The binder covered a mixed surface on the heat shock protein HspQ from Pseudomonadota. Aromatic and polar side chains rose from a group of strands, bordered on one side by a loop bearing an arginine and a pair of phenylalanines, and on another by a helical tryptophan and a proline-containing, largely hydrophobic loop.

Target sequence: MKTAKFSIGQVVRHRLFPFRGVIFDVDPEFNNTEEWYESIPEAVRPRRDQPFYHLLAENAETEYIAYVSEQNLLEDSSGDPVRHPQIHEFFDKDQDGSYHPKSRLQN

Starting minibinder, 79 residues: QSLQEMIDELLDEAQAFLDVLTQRKEDREKGNGPLSRAEIEEMLNRLISFHEEYGDELSDEDRKILEGHIEFYKNYLAQ

In silico complex, binder last:
């Protein structure tokens, strides 16, 4: 099992698309139904044996929840806040601009 | 720009589109993803055009991957 490259509370950006987000959950491997996975043509099925990240995400126009494989994420060191309406449900913001979970019991 | 570089870039972008569209069903039903239907249609059109123009010149492996993406996006848009 591969060690996750990014952590809950870390700000990341997509390597190709203009969106960024705060990680609020990590799946050690792809977590979707076998039915859905098998519906993807075999030649292009995502690798299951990598971490997948749940993001409170934004782009220039809107906010959403995104599910992105580790291979498509880059660290975002901008320091700019992520403007997602659910940020305050999951995180408090540190004085250096980073995010930490409000409670480890929430999972 | 070589043909191999062109197909490598196209398939990399197509895989990133696919990965973004692999949200769990419950997450998809709750909100919009980062890609519009029009953007997905544009990706499909690029893949089909590339296949029509260069398909016979690709390695068997790259052609199979290209055709896999075309199949995925056709099925996705048919829903």
């Amino acid at each position: 099992m591969k060690t996750a490259k990014f952590s809950i509370g870390q700000v990341v950006r997509h390597r190709l698309f203009p969106f960024r987000g705060v990680i609020f959950d990590v799946d050690p491997e792809f977590n979707n139904t076998e039915e859905w996975y098998e519906s993807i043509p075999e030649a292009v099925r995502p690798r299951r044996d990598q971490p997948f990240y749940h993001l409170l995400a934004e782009n220039a126009e809107t906010e959403y929840i995104a599910y992105v494989s580790e291979q498509n994420l880059l660290e975002d060191s901008s320091g700019d806040p992520v403007r997602h309406p659910q940020i305050h449900e999951f995180f408090d913001k540190d004085q250096d601009g980073s995010y930490h979970p409000k409670s480890r019991l929430q999972n | 720009q070589s043909l191999q570089e062109m197909i490598d870039e196209l398939l990399d972008e197509a895989q990133a589109f696919l990965d973004v569209l692999t949200q769990r069903k419950e997450d998809r039903e709750k909100g919009n993803g980062p890609l519009s239907r029009a953007e997905i249609e544009e990706m499909l059109n690029r893949l089909i055009s590339f296949h029509e123009e260069y398909g016979d010149e690709l390695s068997d492996e790259d052609r199979k991957i290209l055709e896999g993406h075309i199949e995925f996006y056709k099925n996705y848009l048919a829903q």

The binder met this surface with its first helix, the loop that followed, and its fourth helix. All structures here were predicted, and every verdict on binding was computed from them, not measured. Each mutant was made from the best design so far, called the template, and compared with it.

## Mutant 1: L35F

The substitution L35F was predicted to be strongly beneficial, and the mutant became the template. This binder loop position lay against target F17 both before and after the change. With the partner unchanged, the gain probably came from a better fit, as an aromatic ring offers a neighboring ring a broader surface than leucine does.

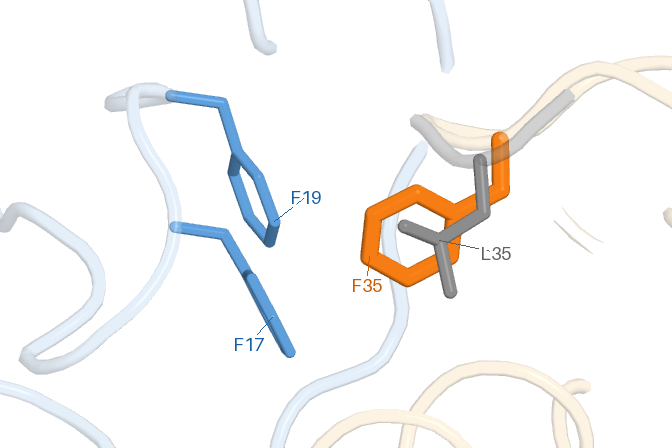
L35F beside target F17 and F19, with the old side chain gray, the new one orange and target residues blue. Here and below, any dashes link polar atoms that lie close in one sampled model; the discussion ignores those that don't recur across predictions.

## Mutant 2: D12S

Computed binding went down sharply with D12S. In the binder's first helix, the aspartate had formed a salt bridge with target R15, whereas the short, uncharged serine only grazed target R15 and L16. The backbone hydrogen bond between binder T22 and target N32 also disappeared. Loss of the charge pair was the likeliest cause.

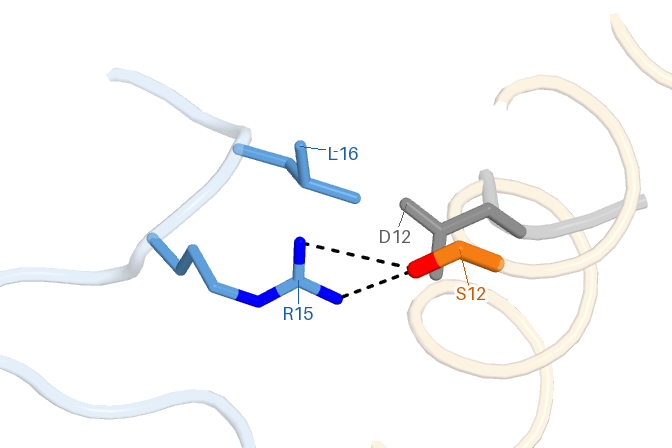
D12S beside target R15 and L16.

## Mutant 3: Q15M and Q23A

Together, Q15M and Q23A were computed to be unfavorable. Binder Q15, in the first helix, and Q23, in the following loop, had hydrogen-bonded to the backbone of target V44 and I65, respectively. Methionine merely rested against V44, and alanine made only glancing contacts. Binder D19 gained a bond to the backbone of target S69, apparently too little compensation. Neither substitution could be blamed individually.

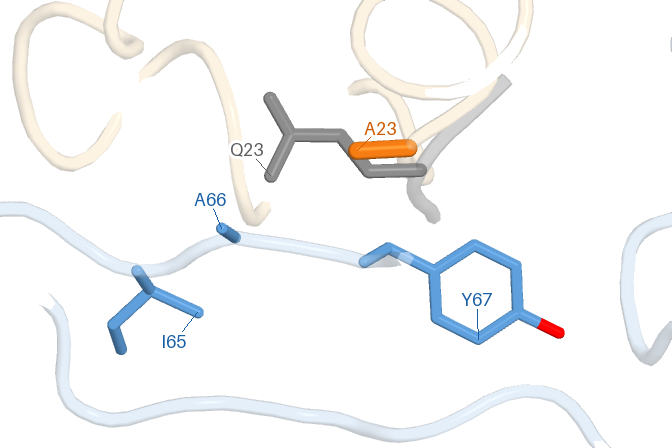
Q23A beside target I65, A66 and Y67.

## Mutant 4: A16L

A16L made the design far less likely to bind, by the model. The alanine, in the first helix, had sat against target F17, and with leucine the binder could not be placed reliably. A methyl group lets a helix approach closely, so the larger side chain may simply have lacked room.

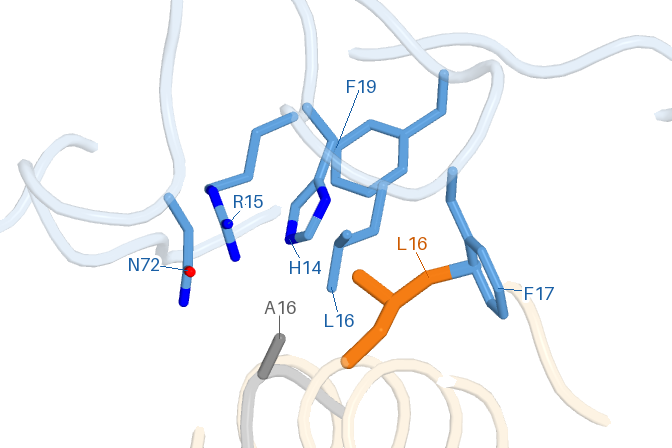
A16L among target H14, R15, L16, F17, F19 and N72.

## Mutant 5: L18I

L18I was predicted to be highly deleterious. The leucine had reached from the first helix to target V44 and P46, but the mutant yielded no dependable arrangement of the complex. Isoleucine has the same size and similar hydrophobicity but branches next to the backbone, which suggested that shape mattered at this position.

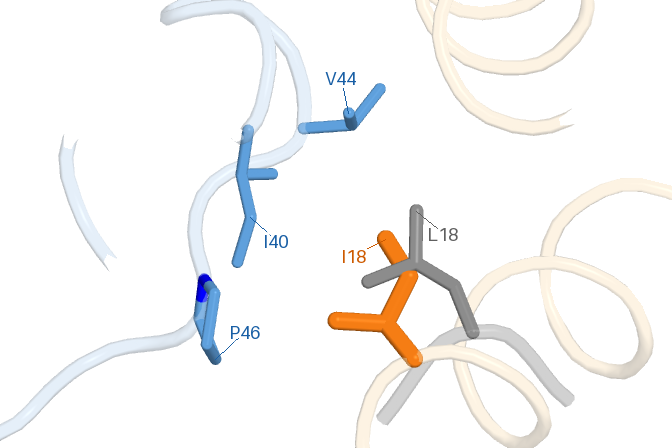
L18I beside target I40, V44 and P46.

## Mutant 6: V20W and R28L

With V20W and R28L, computed binding went down. In the first helix, valine had scarcely reached the target, while tryptophan lay across target F19, Y64 and A66. In the second helix, leucine gave up the arginine's contact with target W36. The binder shifted, making some new contacts but losing the backbone hydrogen bond from its T22 to target N32. Either substitution could have been responsible.

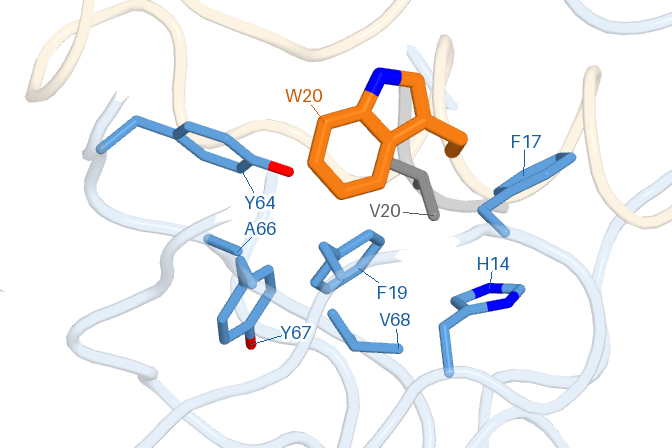
V20W among target residues including F19, Y64, A66 and Y67.

## Mutant 7: E13V and F35L

The combination of E13V and F35L was predicted to be deleterious. Binder E13 in the first helix and F35 in the loop had both pressed on target F17, and neither replacement kept a firm contact there. The reversal at position 35 agreed with the first mutant's preference for phenylalanine, while the effect of E13V itself remained unresolved.

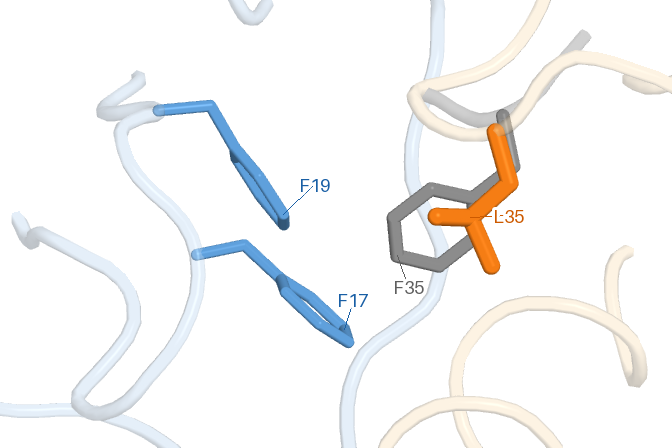
F35L beside target F17 and F19.

## Mutant 8: P34Q

P34Q was computed to be unfavorable. The loop proline had nestled against target F19 and Y64. Glutamine kept contact with Y64 and added a hydrogen bond to it, but let go of F19. The new bond probably did not repay the loss of proline's nonpolar ring and its restraint on the loop.

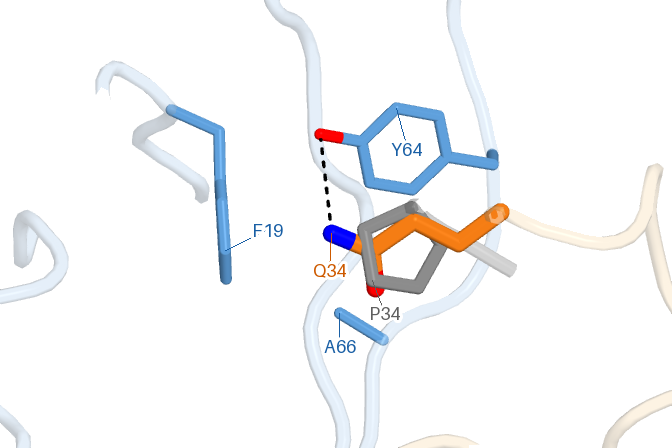
P34Q beside target F19, Y64 and A66.

## Mutant 9: R24T

Computed binding went up with R24T, which joined F35 in the template. The arginine, in the loop after the first helix, had held no consistent contact, whereas threonine settled against target Y67. Nearby, binder D27 gained a hydrogen bond to target H54 and contact with I65. The compact side chain may have allowed this whole segment to seat against the target's strands.

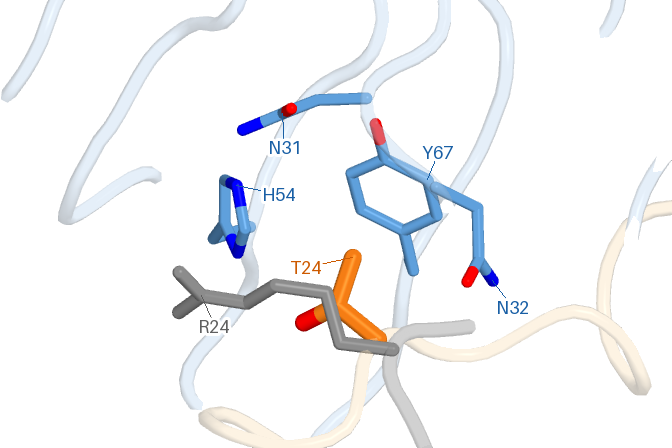
R24T beside target N31, N32, H54 and Y67.

## Mutant 10: L18V

By the model, the L18V mutant was much less likely to bind. Valine still reached target P46 from the first helix but lost V44. Hydrogen bonds from binder Q23 and D27 also vanished, although binder D19 gained one to target N72. Both beta-branched replacements had now fared badly, suggesting a need for leucine's shape and perhaps its greater comfort in a helix.

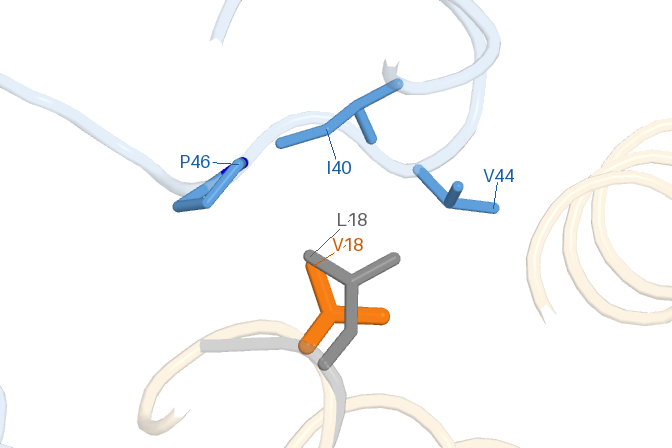
L18V beside target I40, V44 and P46.

## Mutant 11: P34V and H69M

P34V paired with H69M was computed to be unfavorable. In the loop, valine retained target F19 and Y64 and added A66. In the fourth helix, methionine lay against target V44 as histidine had. The contacts did not explain the decline or show which substitution caused it.

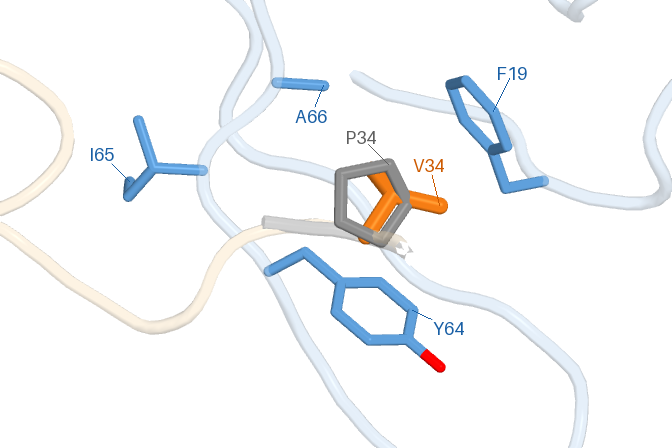
P34V beside target F19, Y64, I65 and A66.

## Mutant 12: E71F

E71F was predicted to be neutral and was not carried forward. Glutamate and phenylalanine each leaned on target P41 from the binder's fourth helix. An aromatic ring can stack well on proline, but here it found no additional partner and offered no evident advantage.

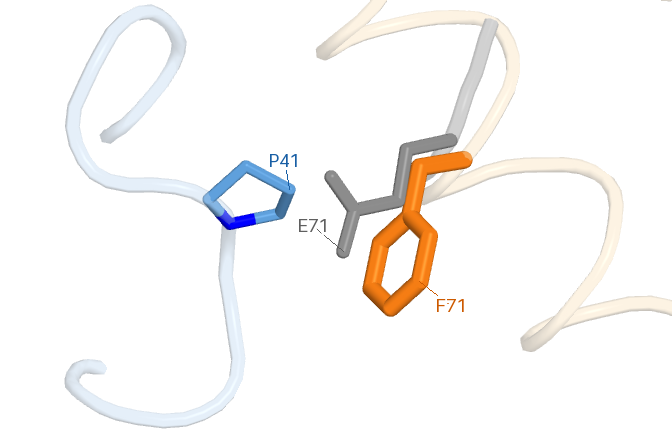
E71F beside target P41.

## Mutant 13: D19N and E71M

D19N and E71M together were predicted to be beneficial, and both entered the template. In the first helix, the aspartate had rested on target P46, while asparagine only brushed target P46, Y67, S69 and N72. Methionine kept the fourth helix's contact with target P41, and binder P34 gained target A66. Removing two negative charges may have eased burial of the interface, but neither substitution was tested alone.

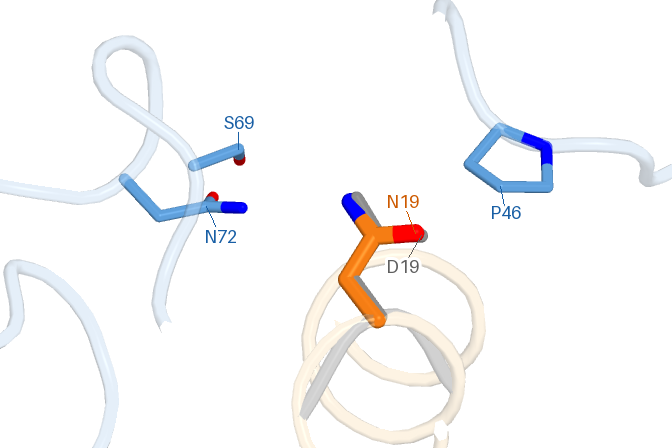
D19N beside target P46, S69 and N72.

## Mutant 14: Y76F

Computed binding was essentially unchanged by Y76F, and the template kept its tyrosine. That fourth-helix residue had touched target W36, which phenylalanine did not do consistently. Binder Q23 also lost its packing against target Y67. Both contacts therefore appeared dispensable in this setting.

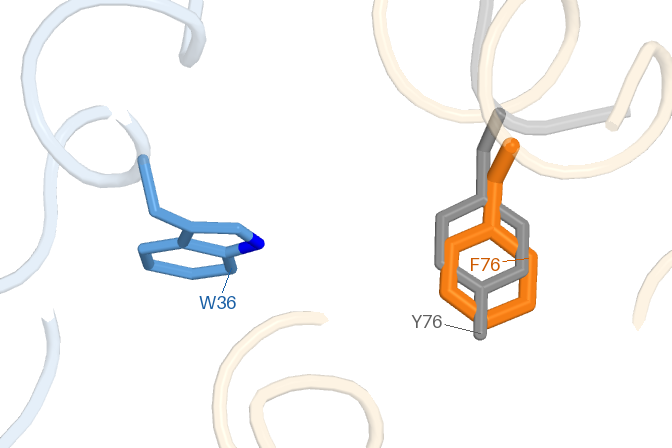
Y76F beside target W36.

## Mutant 15: H69V

H69V was computed to be very unfavorable. Valine kept the fourth helix in contact with target V44 and added P41, but the binder moved. Its Q15 lost the hydrogen bond to the V44 backbone, its L18 left V44, and its T22 left target F30. The shorter side chain may have drawn the binder into a position that cost the first helix more than new contacts returned.

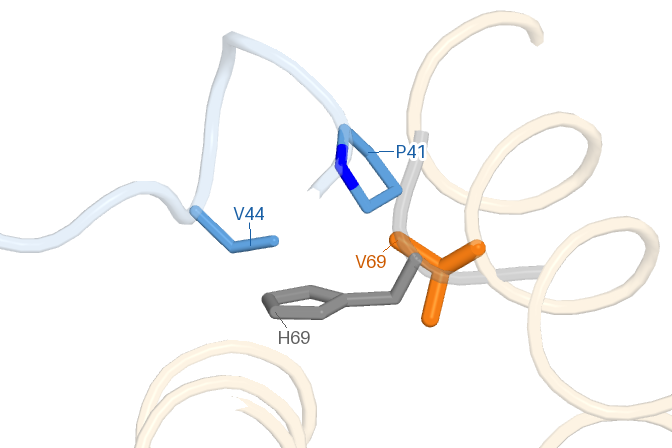
H69V beside target P41 and V44.

## Mutant 16: P34V

On its own, P34V sent computed binding steeply down. The loop proline had fitted against target F19, Y64 and A66, and the mutant gave no trustworthy placement to compare with it. Every mutant lacking this proline had fallen below its template, consistent with a role for the ring in shaping the loop.

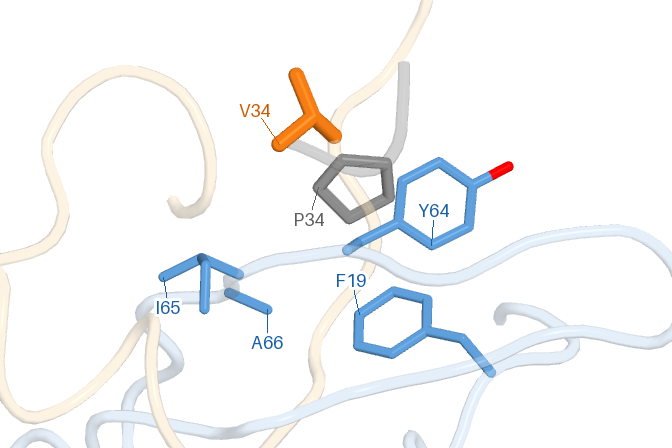
P34V, laid onto the earlier design's pose, beside target F19, Y64, I65 and A66.

## Mutant 17: G68L

G68L was predicted to be strongly deleterious. The fourth-helix glycine had been only just within reach of target P41 and V44. Leucine engaged P41, but binder T22 lost target F30, and binder Q23 and D27 lost their hydrogen bonds to target I65 and H54. The added bulk may have acted as a wedge, loosening distant parts of the interface.

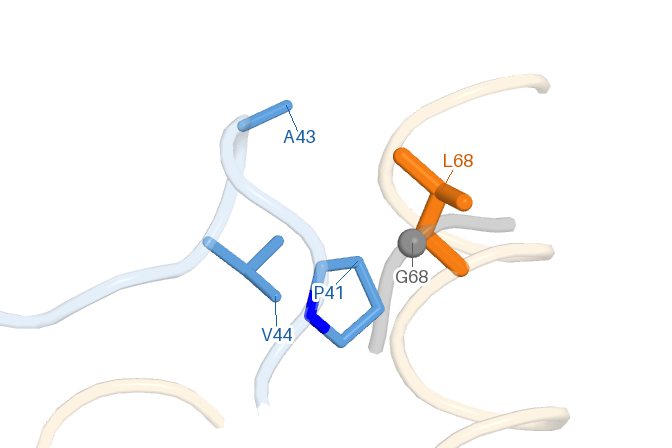
G68L beside target P41, A43 and V44.

## Mutant 18: T24L

T24L left the design far less likely to bind, by the model. The loop leucine kept target Y67 and added N31, but its neighbors paid a price. Binder T22 lost its hold on target F30 and N32, and binder Q23 its bond to the backbone of target I65. Threonine had outperformed both arginine and leucine, plausibly because a small residue let this loop lie close.

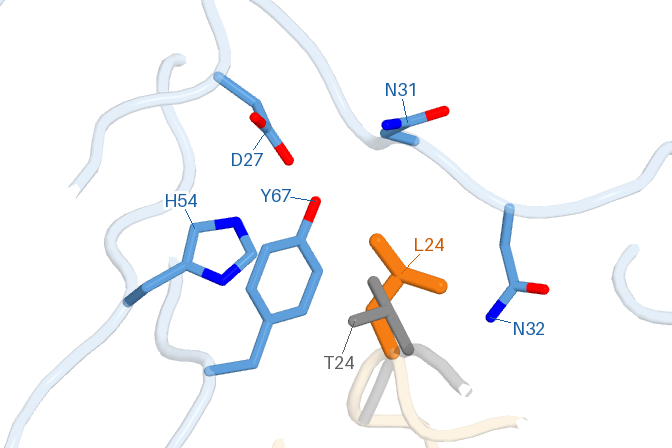
T24L beside target D27, N31, N32, H54 and Y67.

## Mutant 19: T22P

Computed binding fell a long way with T22P. At the end of the first helix, threonine had contacted target F30 and W36 and made a backbone hydrogen bond to target N32. Proline only skimmed W36, and binder Q23 exchanged target I65 and Y67 for N32 and W36. Proline lacks an amide hydrogen and restricts the backbone, so it probably distorted the helix end.

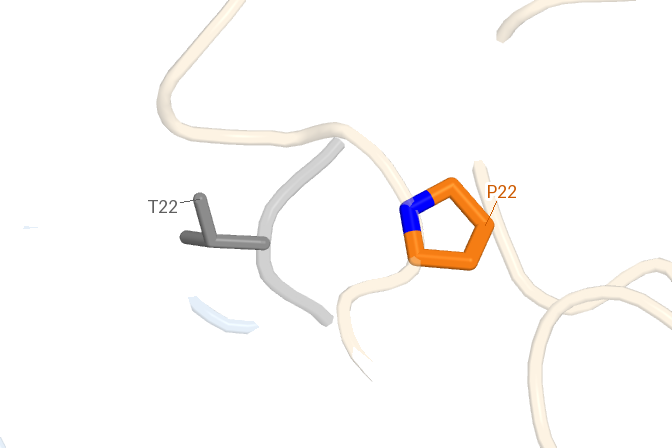
T22P, with the old binder laid onto the new pose.

## The resulting design

The best design overall was mutant 13, which carried L35F, R24T, D19N and E71M. By the model, it was far more likely to bind than the starting design, and its interface was predicted with confidence.

Final sequence: QSLQEMIDELLDEAQAFLNVLTQTKEDREKGNGPFSRAEIEEMLNRLISFHEEYGDELSDEDRKILEGHIMFYKNYLAQ

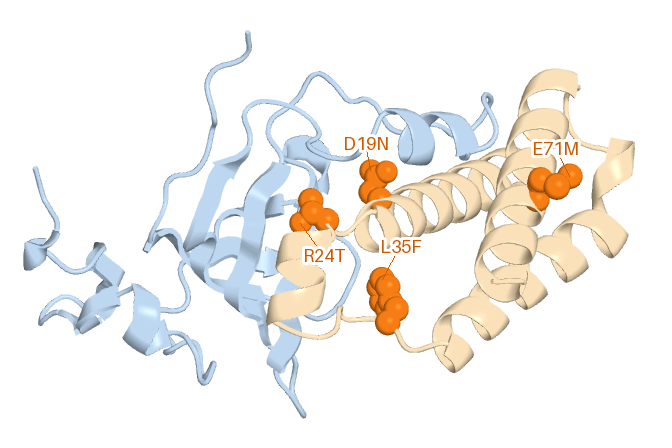
The whole final complex, with the target pale blue, the binder pale orange and side chains that differ from the start as orange spheres.

The predictions favored a first helix that lay close to the target and offered specific side chains: an acid at binder position 12 for target R15, a small residue at 16 against target F17, and leucine at 18 for target V44 and P46. Binder T22 secured the helix end at target F30, N32 and W36. Glutamines at 15 and 23 supplied hydrogen bonds to the target's backbone, though they were tested only as a pair.

Beyond that helix, the preferred binder residues were a compact threonine at 24 against target Y67, proline at 34 against target F19, Y64 and A66, and phenylalanine at 35 against target F17. In the fourth helix, glycine at 68 and histidine at 69 suited the target loop around P41 and V44, while positions 71 and 76 tolerated phenylalanine. Uncharged N19 and M71 were jointly favored over the original acids.

The changes to avoid, according to the predictions, were loss of the charge at binder position 12, added bulk at 16, 24 or 68, beta branching at 18 or 69, proline at 22, and removal of the proline at 34. An extra local contact was generally a poor trade when it came at the expense of the hydrogen bonds made by binder Q15, T22, Q23 and D27.